# Side-chain swaps in a nanobody against ribonuclease VapC

The target is ribonuclease VapC from Solirubrobacterales bacterium.

Target sequence: MIVVDSSVWIDFLRQAGTPQESELVELAGSDHDVALTGSILTEVLRGCDSDSEAEQIGQHLLNFTVLEPESELEYLRAAQVFREARSRGVTVHGLGDLLVASACLSKDAWLLHNDRDFDNLAAVSDLKIWKPTA

Starting nanobody, numbered sequentially along its chain: EVQLVESGGGLVQPGGSLRLSCAASGGTISFSFIGWFRQAPGKEREFVAAIYVPTGKTAYADSVKGRFTISADNSKNTAYLQMNSLKPEDTAVYYCAKKGRKNGKDWGQGTLVTVSS

A model of the two together, with the target as the first chain:
């Protein structure tokens, strides 16, 4: 399972030209289980200019696996991940990033992202980063 | 529920070209990821190319980069694979697939491409 962060989805929809965008097309066209969290879905859709645009983009995103928290333990893990990273000199600045990281750890999933906070977090945790092949 | 039919396969000499078509019915390709895969005898199915139809953004397997081009024509509800500079190792059954709900895929039945002298 590869979770694709909102940083990649937003760049892909804007056609920013990042390596992660080409990797997303390959993964989505392949046999990989591509996923997103509810927080990722919300973050992408809150940036839409109209209800019509949000509905259209939402239908595309719902073609993938949307991860839901299995229990309150996922939130407790997110808080623990923050404290452990801070004790090692890494501060994660977004609650959304912590929730994404916790979801990935819960599922033993890989994360495709374009946000330095995840690289910093992976250096001090078991978070697995999916690197673009080209 | 989308039905996909591949066509354009055949026998071709090394260095030759073929264009595969993937015609869709029972649904649209306009808001989809479309992929091409291939399977040689006795091997696992492998990724060849993909396109995100709304933007035309593409990805290719390393083994086909620079030789193959994926495209889509929304007005014909059809995706294409232009295969140039064909090699014997390109011999396979070629499948198209459309990304479905919950990471499902709608698969075509495949078209055989044989590259031999």
């Amino acid at each position: 399972m590869i979770v694709v962060d909102s940083s990649v989805w937003i760049d892909f929809l804007r056609q920013a030209g990042t390596p992660q965008e080409s990797e997303l097309v390959e993964l989505a066209g392949s046999d990989h289980d591509v996923a997103l969290t509810g927080s990722i879905l919300t973050e992408v859709l809150r940036g839409c200019d109209s209800d019509s645009e949000a509905e259209q983009i939402g239908q595309h995103l719902l073609n993938f696996t949307v991860l839901e928290p299995e229990s309150e333990l996922e939130y407790l893990r997110a808080a623990q991940v923050f404290r452990e990273a801070r004790s090692r000199g890494v501060t994660v600045h977004g609650l959304g990033d912590l929730l994404v990281a916790s979801a990935c750890l819960s599922k033993d999933a890989w994360l495709l992202h374009n946000d330095r906070d995840f690289d910093n977090l992976a250096a001090v945790s078991d978070l697995k980063i999916w690197k673009p092949t080209a | 529920e989308v039905q996909l039919v591949e066509s354009g396969g055949g026998l071709v000499q090394p260095g030759g070209s073929l264009r595969l078509s993937c015609a869709a019915s029972g649904g649209t390709i306009s808001f989809s990821f479309i992929g091409w895969f291939r399977q040689a005898p006795g091997k696992e199915r492998e990724f060849v190319a993909a396109i995100y139809v709304p933007t035309g953004k593409t990805a290719y397997a390393d083994s086909v980069k620079g030789r193959f081009t994926i495209s889509a024509d929304n007005s014909k509800n059809t995706a294409y694979l232009q295969m140039n500079s064909l090699k014997p190792e390109d011999t396979a059954v070629y499948y198209c697939a459309k990304k479905g709900r919950k990471n499902g895929k709608d698969w075509g039945q495949g078209t055989l491409v044989t590259v031999s002298s």

All structures and binding changes described here are computed predictions, unconfirmed by measurement.

## Trial 1: Positions 33, 100 and 103

The binder receives tyrosine in place of Phe33, tyrosine in place of Gly100 and leucine in place of Asn103. Phe33 rests against target Phe12, Val25, Ala28 and Phe64, Gly100 grazes target Asn63, and Asn103 hydrogen-bonds to target Asp33, Val34, Asn63 and Thr65.

When introduced together, these swaps are predicted to impair binding severely, so the starting design remains the current lead. No reliable complex emerges. Crowding or lost hydrogen bonds could be responsible.

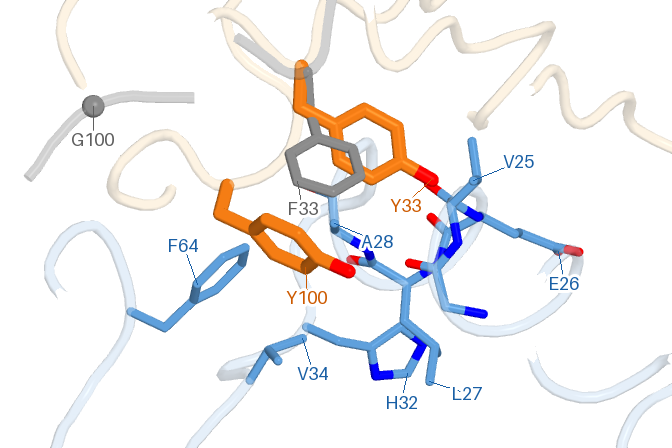
Tyrosines in place of Phe33 and Gly100, overlaid on the earlier pose near target Val25, Ala28 and Phe64, with old side chains gray, new ones orange and target residues blue. Only one of the repeated predictions is pictured each time, with dashes for its possible hydrogen bonds; the discussion ignores those that don't recur across predictions.

## Trial 2: Positions 57 and 58

CDR2 takes glutamine in place of Lys57 and asparagine in place of Thr58. Lys57 lies against target Val25 and forms a salt bridge with target Glu21, while Thr58 only brushes target Ser22 and Val25.

Relative to the current lead, the pair seems to strongly favor modelled complex formation, and both swaps are carried forward. Gln57 touches target Phe12 and Gln15 and hydrogen-bonds to Glu21 and the Phe12 backbone, while Asn58 stays peripheral. An amide bridging two target sites plausibly outweighs the salt bridge, although neither swap is tested alone.

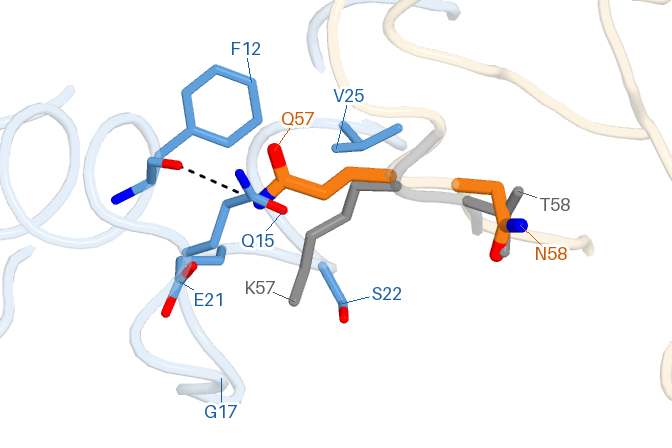
Glutamine in place of Lys57 and asparagine in place of Thr58, near target Phe12, Gln15 and Glu21.

## Trial 3: Position 105

CDR3 takes leucine in place of Lys105, which forms a salt bridge with target Asp31 and a hydrogen bond to the target's Ser30 backbone.

Calculations indicate that the swap favors complex formation, and it joins the current lead. Leu105 lies against both loop residues, and binder Lys99 shifts a hydrogen bond from the backbone of target Ala28 to that of His32. Exposed salt bridges often contribute little because water competes for the charges, so covering this loop may be worth more.

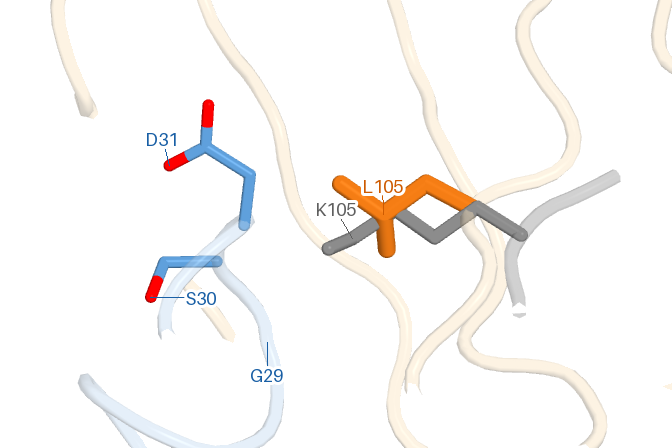
Leucine in place of Lys105, beside target Ser30 and Asp31.

## Trial 4: Positions 31, 52 and 101

The binder receives tryptophan in place of Phe31, phenylalanine in place of Tyr52 and glutamate in place of Arg101. Both old aromatic residues touch and hydrogen-bond to target His60, Phe31 bonding through its backbone. Tyr52 also meets target Phe12, and Arg101 skims target Asn63.

This variant is predicted to be affinity-enhancing and becomes the current lead. Trp31 rests on His60 and Phe52 on Phe12, both hydrogen bonds disappear, and Glu101 remains marginal. These contacts do not explain the gain.

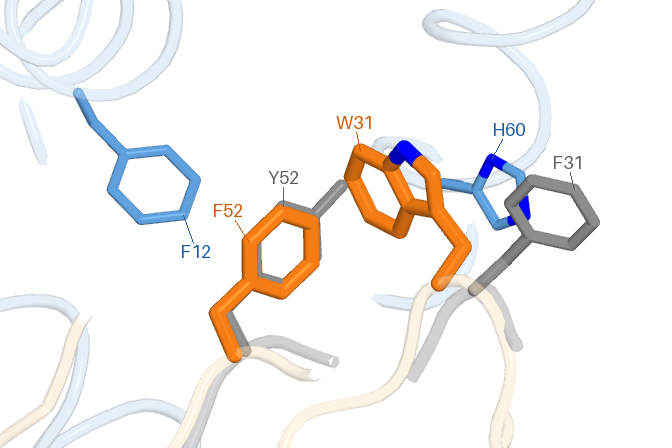
Tryptophan in place of Phe31 and phenylalanine in place of Tyr52, with target Phe12 and His60.

## Trial 5: Positions 52, 57 and 105

The swaps are tyrosine in place of Phe52 and lysine in place of both Gln57 and Leu105. On the target, Phe52 touches Phe12, Gln57 engages Phe12, Gln15 and Glu21, and Leu105 covers Ser30 and Asp31.

In this binder, the combination is expected to impair binding greatly, and it is dropped. Tyr52 still meets Phe12, but Lys57 lacks glutamine's hydrogen bonds and Lys105 contacts only Ser30. The loss probably reflects undoing the gains of trials 2 and 3.

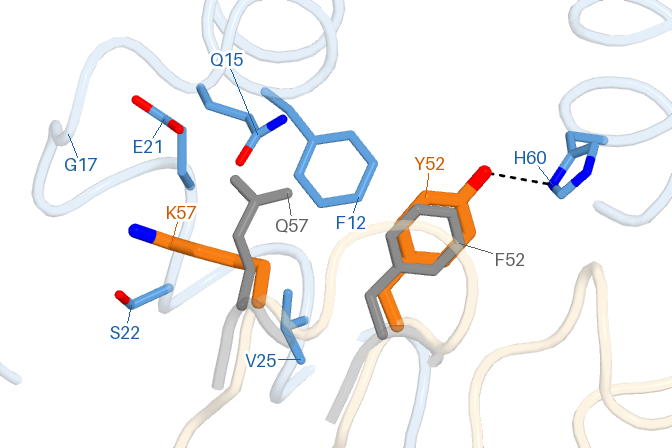
Lysine in place of Gln57 and tyrosine in place of Phe52, near target Phe12, Glu21 and His60.

## Trial 6: Position 55

CDR2 takes glutamine in place of Thr55, which leans on target Gln15.

Compared with the current lead, the swap seems to disfavor the modelled complex and is not kept. Gln55 still touches Gln15, but binder Gln57 loses its hydrogen bond to target Glu21. The longer side chain may disturb its neighbor.

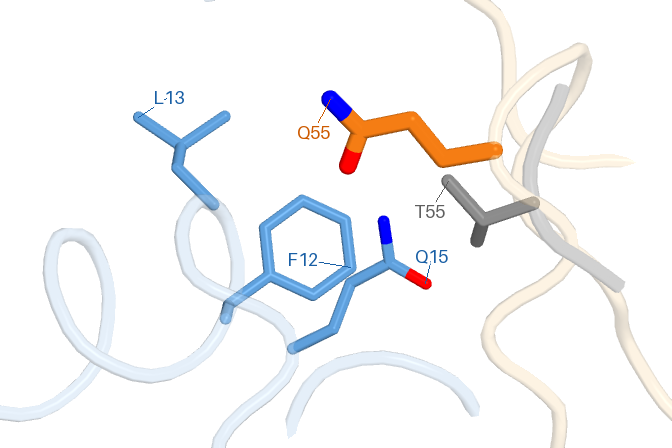
Glutamine in place of Thr55, near target Phe12, Leu13 and Gln15.

## Trial 7: Positions 33 and 52

The binder receives threonine in place of Phe33 and tryptophan in place of Phe52. Both old rings meet target Phe12, and Phe33 also reaches target Val25, Ala28 and Phe64.

Calculations indicate that the pair strongly disfavors complex formation, so the current lead stands. Thr33 reaches only target Ala28 and Gly29. Trp52 keeps Phe12 and gains target His60, which binder Trp31 loses. Stripping a ring from the hydrophobic patch is a likely cost, though the bulkier Trp52 may contribute.

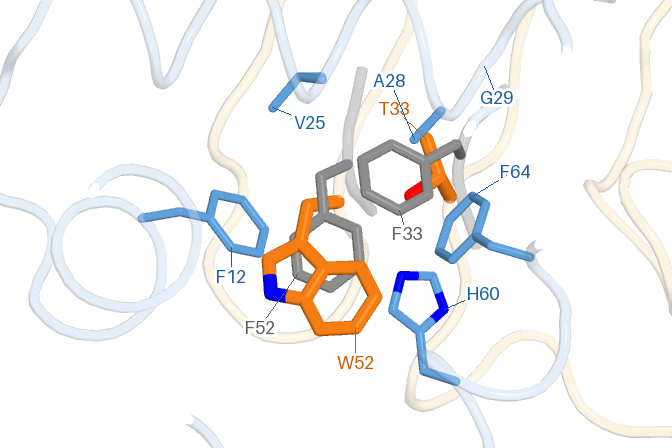
Threonine in place of Phe33 and tryptophan in place of Phe52, with target Phe12, Ala28, His60 and Phe64.

## Trial 8: Position 102

CDR3 takes leucine in place of Lys102, whose backbone hydrogen-bonds to that of target Asn63.

The variant is computed to be roughly affinity-preserving, and the current lead is unchanged. Leu102 makes the same bond, which presumably depends little on the side chain.

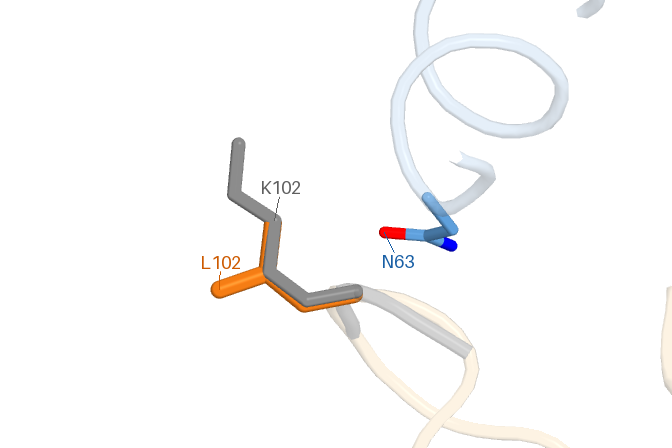
Leucine in place of Lys102, beside target Asn63.

## Trial 9: Positions 50 and 99

The swaps are arginine in place of Ala50 and tryptophan in place of Lys99. Ala50 abuts target Val25. Lys99 runs along target Ala28 and Phe64 and hydrogen-bonds to the target backbone at Ser30 and His32.

Introduced together, they are predicted to impair binding severely, and neither is kept. The binder cannot be placed with confidence. Both larger side chains may simply lack room.

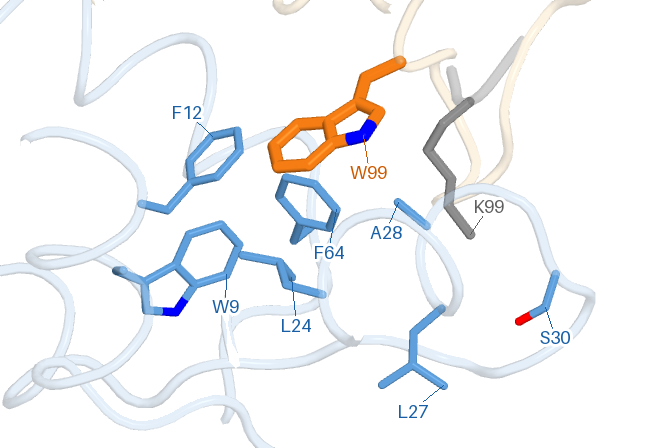
Tryptophan in place of Lys99, with target Ala28, Ser30 and Phe64.

## Trial 10: Position 105

CDR3 takes serine in place of Leu105, which covers target Ser30 and Asp31.

Relative to the current lead, serine seems to disfavor predicted complex formation, so leucine stays. Ser105 makes no lasting target contact, which suggests it is too short to cover the loop.

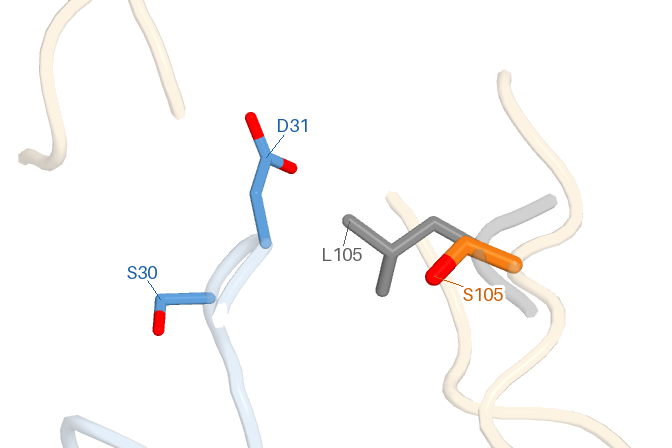
Serine in place of Leu105, with target Ser30 and Asp31.

## Trial 11: Position 102

CDR3 takes arginine in place of Lys102, the backbone partner of target Asn63.

Calculations indicate that the swap is about neutral toward complex formation, and lysine is retained. The backbone bond persists, as with leucine, again suggesting that the side chain matters little.

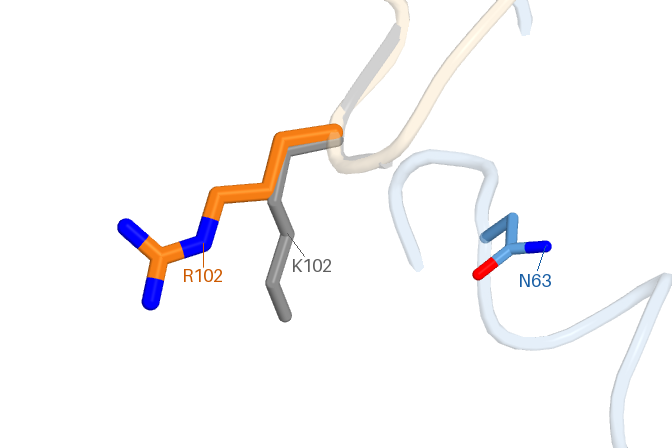
Arginine in place of Lys102, beside target Asn63.

## Trial 12: Positions 50, 99 and 105

The binder receives aspartate in place of Ala50, leucine in place of Lys99 and phenylalanine in place of Leu105. On the target, Ala50 touches Val25, Lys99 engages Ala28, Ser30, His32 and Phe64, and Leu105 covers Ser30 and Asp31.

This variant is predicted to be sharply affinity-lowering and is discarded. No dependable binding geometry is found. Aspartate may bury a charge against Val25, and Leu99 has no amino group to supply lysine's hydrogen bonds, but the effects cannot be separated.

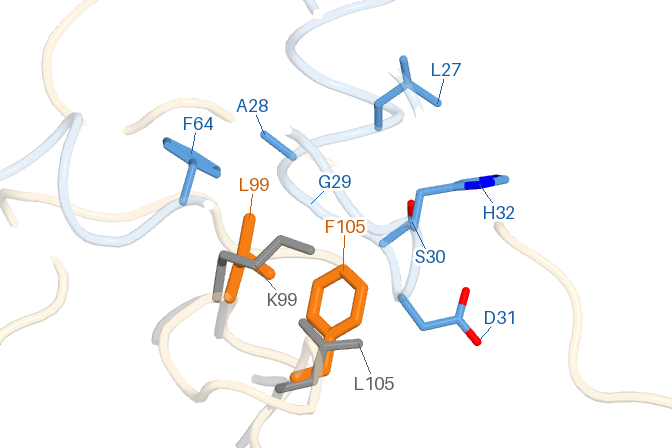
Leucine in place of Lys99 and phenylalanine in place of Leu105, overlaid on the earlier pose near target Ser30, Asp31 and His32.

## Trial 13: Positions 51, 55 and 103

The swaps are valine in place of Ile51, isoleucine in place of Thr55 and arginine in place of Asn103. Ile51 grazes target Val25, and Thr55 meets target Gln15. Asn103 nestles against target Phe64 while bonding to target Asp33, Thr65 and the backbones of Val34 and Asn63.

In this binder, the set is expected to impair binding greatly, and it is dropped. Val51 stays marginal, and Ile55 adds a backbone bond to Gln15. Arg103 holds only Asn63 and Thr65, and binder Lys99 loses its bonds to the target loop. Arginine is probably too long for asparagine's compact network.

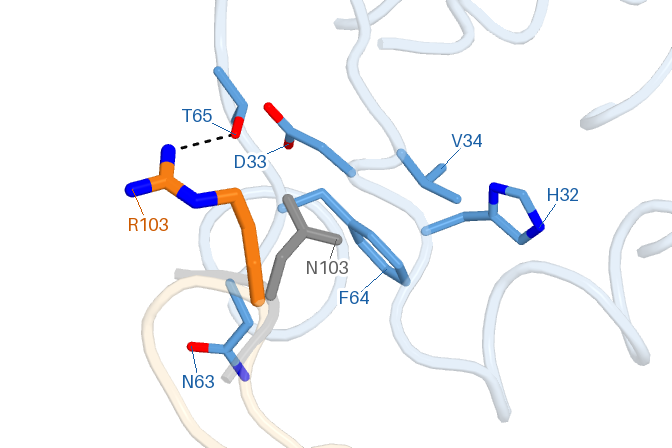
Arginine in place of Asn103, among target Asp33, Val34, Asn63 and Thr65.

## Trial 14: Positions 52 and 58

CDR2 takes leucine in place of Phe52 and methionine in place of Asn58. Phe52 rests on target Phe12, while Asn58 scarcely reaches target Ser22 and Val25.

Against the current lead, the pair seems to strongly disfavor modelled complex formation and is not kept. The binder's placement is uncertain. Losing the aromatic contact with Phe12 is one plausible cause, though methionine cannot be ruled out.

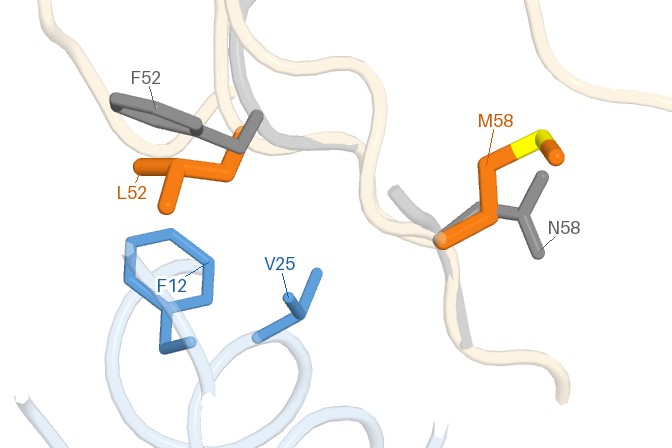
Leucine in place of Phe52 and methionine in place of Asn58, overlaid on the earlier pose near target Phe12 and Val25.

## Trial 15: Position 35

CDR1 takes tyrosine in place of Gly35, which lightly brushes target Gly29.

Calculations indicate that the swap strongly disfavors complex formation, so glycine stays. Tyr35 touches target Ala28 and Gly29 and bonds to the target backbone at Val25 and Gly29. However, binder Trp31, Phe37 and Ala50 lose target His60, Ser30 and Val25, respectively. The ring apparently acts as a wedge, making its own contacts at the expense of the overall fit.

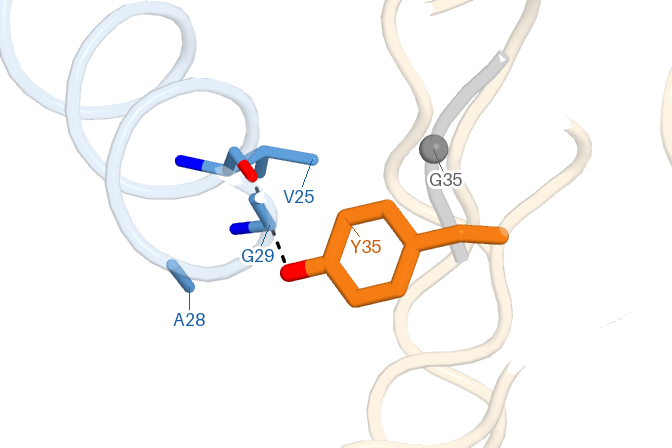
Tyrosine in place of Gly35, with target Val25, Ala28 and Gly29.

## Trial 16: Positions 35, 55 and 102

The binder receives aspartate in place of Gly35, isoleucine in place of Thr55 and arginine in place of Lys102. The old residues respectively skim target Gly29, touch target Gln15 and bond to target Asn63.

The variant is computed to be strongly affinity-lowering and is set aside. Ile55 adds target Leu13, and Arg102 keeps its backbone bond. Asp35 presses on Gly29, and binder Phe37 and Ala50 again lose their contacts. The resemblance to trial 15 suggests crowding at position 35.

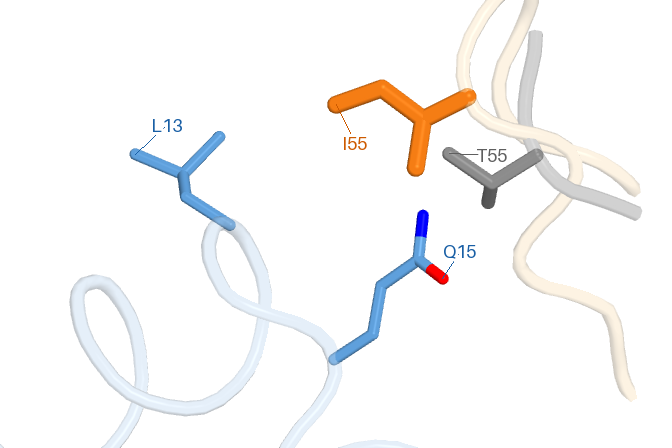
Isoleucine in place of Thr55, beside target Leu13 and Gln15.

## Trial 17: Positions 31, 58 and 105

The swaps are tyrosine in place of Trp31, phenylalanine in place of Asn58 and lysine in place of Leu105. On the target, Trp31 meets His60, Asn58 grazes Ser22 and Val25, and Leu105 covers Ser30 and Asp31.

Introduced together, they are predicted to impair binding, and the current lead stands. Tyr31 adds a backbone bond to His60, and Phe58 stays peripheral. Lys105 engages only Ser30, while binder Lys99 loses its bonds to target Ser30 and His32. Trial 5 shows the same pattern, making Lys105 a likely contributor.

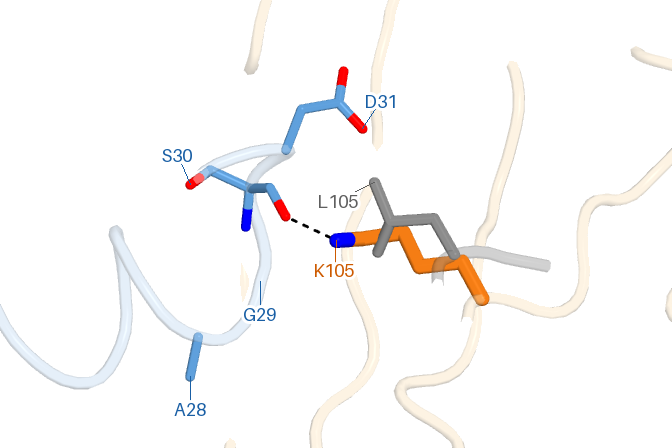
Lysine in place of Leu105, near target Ser30 and Asp31.

## Trial 18: Positions 57 and 101

The binder receives valine in place of Gln57 and threonine in place of Glu101. Gln57 touches target Gln15 and bonds to target Glu21 and the Phe12 backbone, while Glu101 hardly reaches target Asn63.

Relative to the current lead, the pair seems to disfavor predicted complex formation and is not kept. Val57 touches target Phe12, Glu21 and Val25 without hydrogen bonds, and Thr101 remains marginal. Nonpolar contact probably cannot replace the amide's bridge.

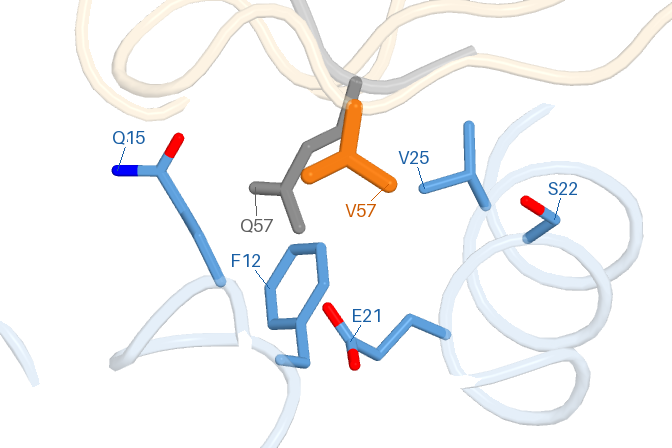
Valine in place of Gln57, near target Phe12, Glu21 and Val25.

## What this target wants from a binder

The best design comes from trial 4 and is predicted to bind far better than the start. It carries six swaps, giving Trp31, Phe52, Gln57, Asn58, Glu101 and Leu105.

Final sequence: EVQLVESGGGLVQPGGSLRLSCAASGGTISWSFIGWFRQAPGKEREFVAAIFVPTGQNAYADSVKGRFTISADNSKNTAYLQMNSLKPEDTAVYYCAKKGEKNGLDWGQGTLVTVSS

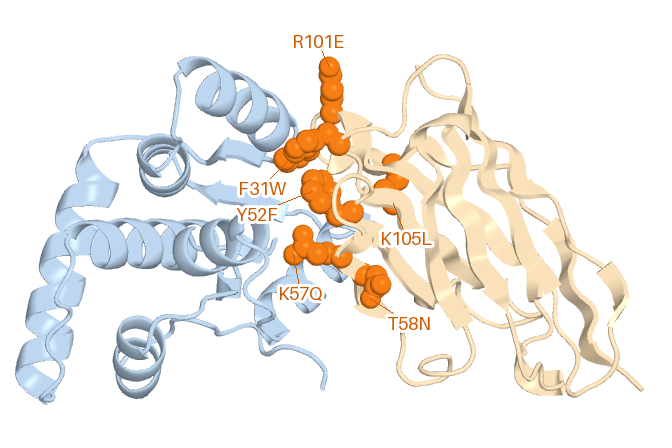
The final complex, with the target pale blue, the binder pale orange and side chains that differ from the start as orange spheres.

The predictions favor an aromatic core, with binder Phe33 on the target patch of Phe12, Val25, Ala28 and Phe64, binder Phe52 on target Phe12, and binder Trp31 on target His60. Around it they favor polar side chains of suitable reach: binder Gln57 bridging target Phe12 and Glu21, binder Lys99 bonding to the target backbone at Ser30 and His32, and binder Asn103 linking target Asp33, Val34, Asn63 and Thr65. These preferences are inferred from combined swaps.

Single swaps give more direct predictions for the binder. They favor leucine over lysine or serine at 105, threonine over glutamine at 55, and glycine over tyrosine at 35, while position 102 accepts lysine, leucine or arginine. The predictions argue against adding bulk or charge at 35, and probably at 50, where the binder closely approaches the target helix bearing Val25 and Gly29.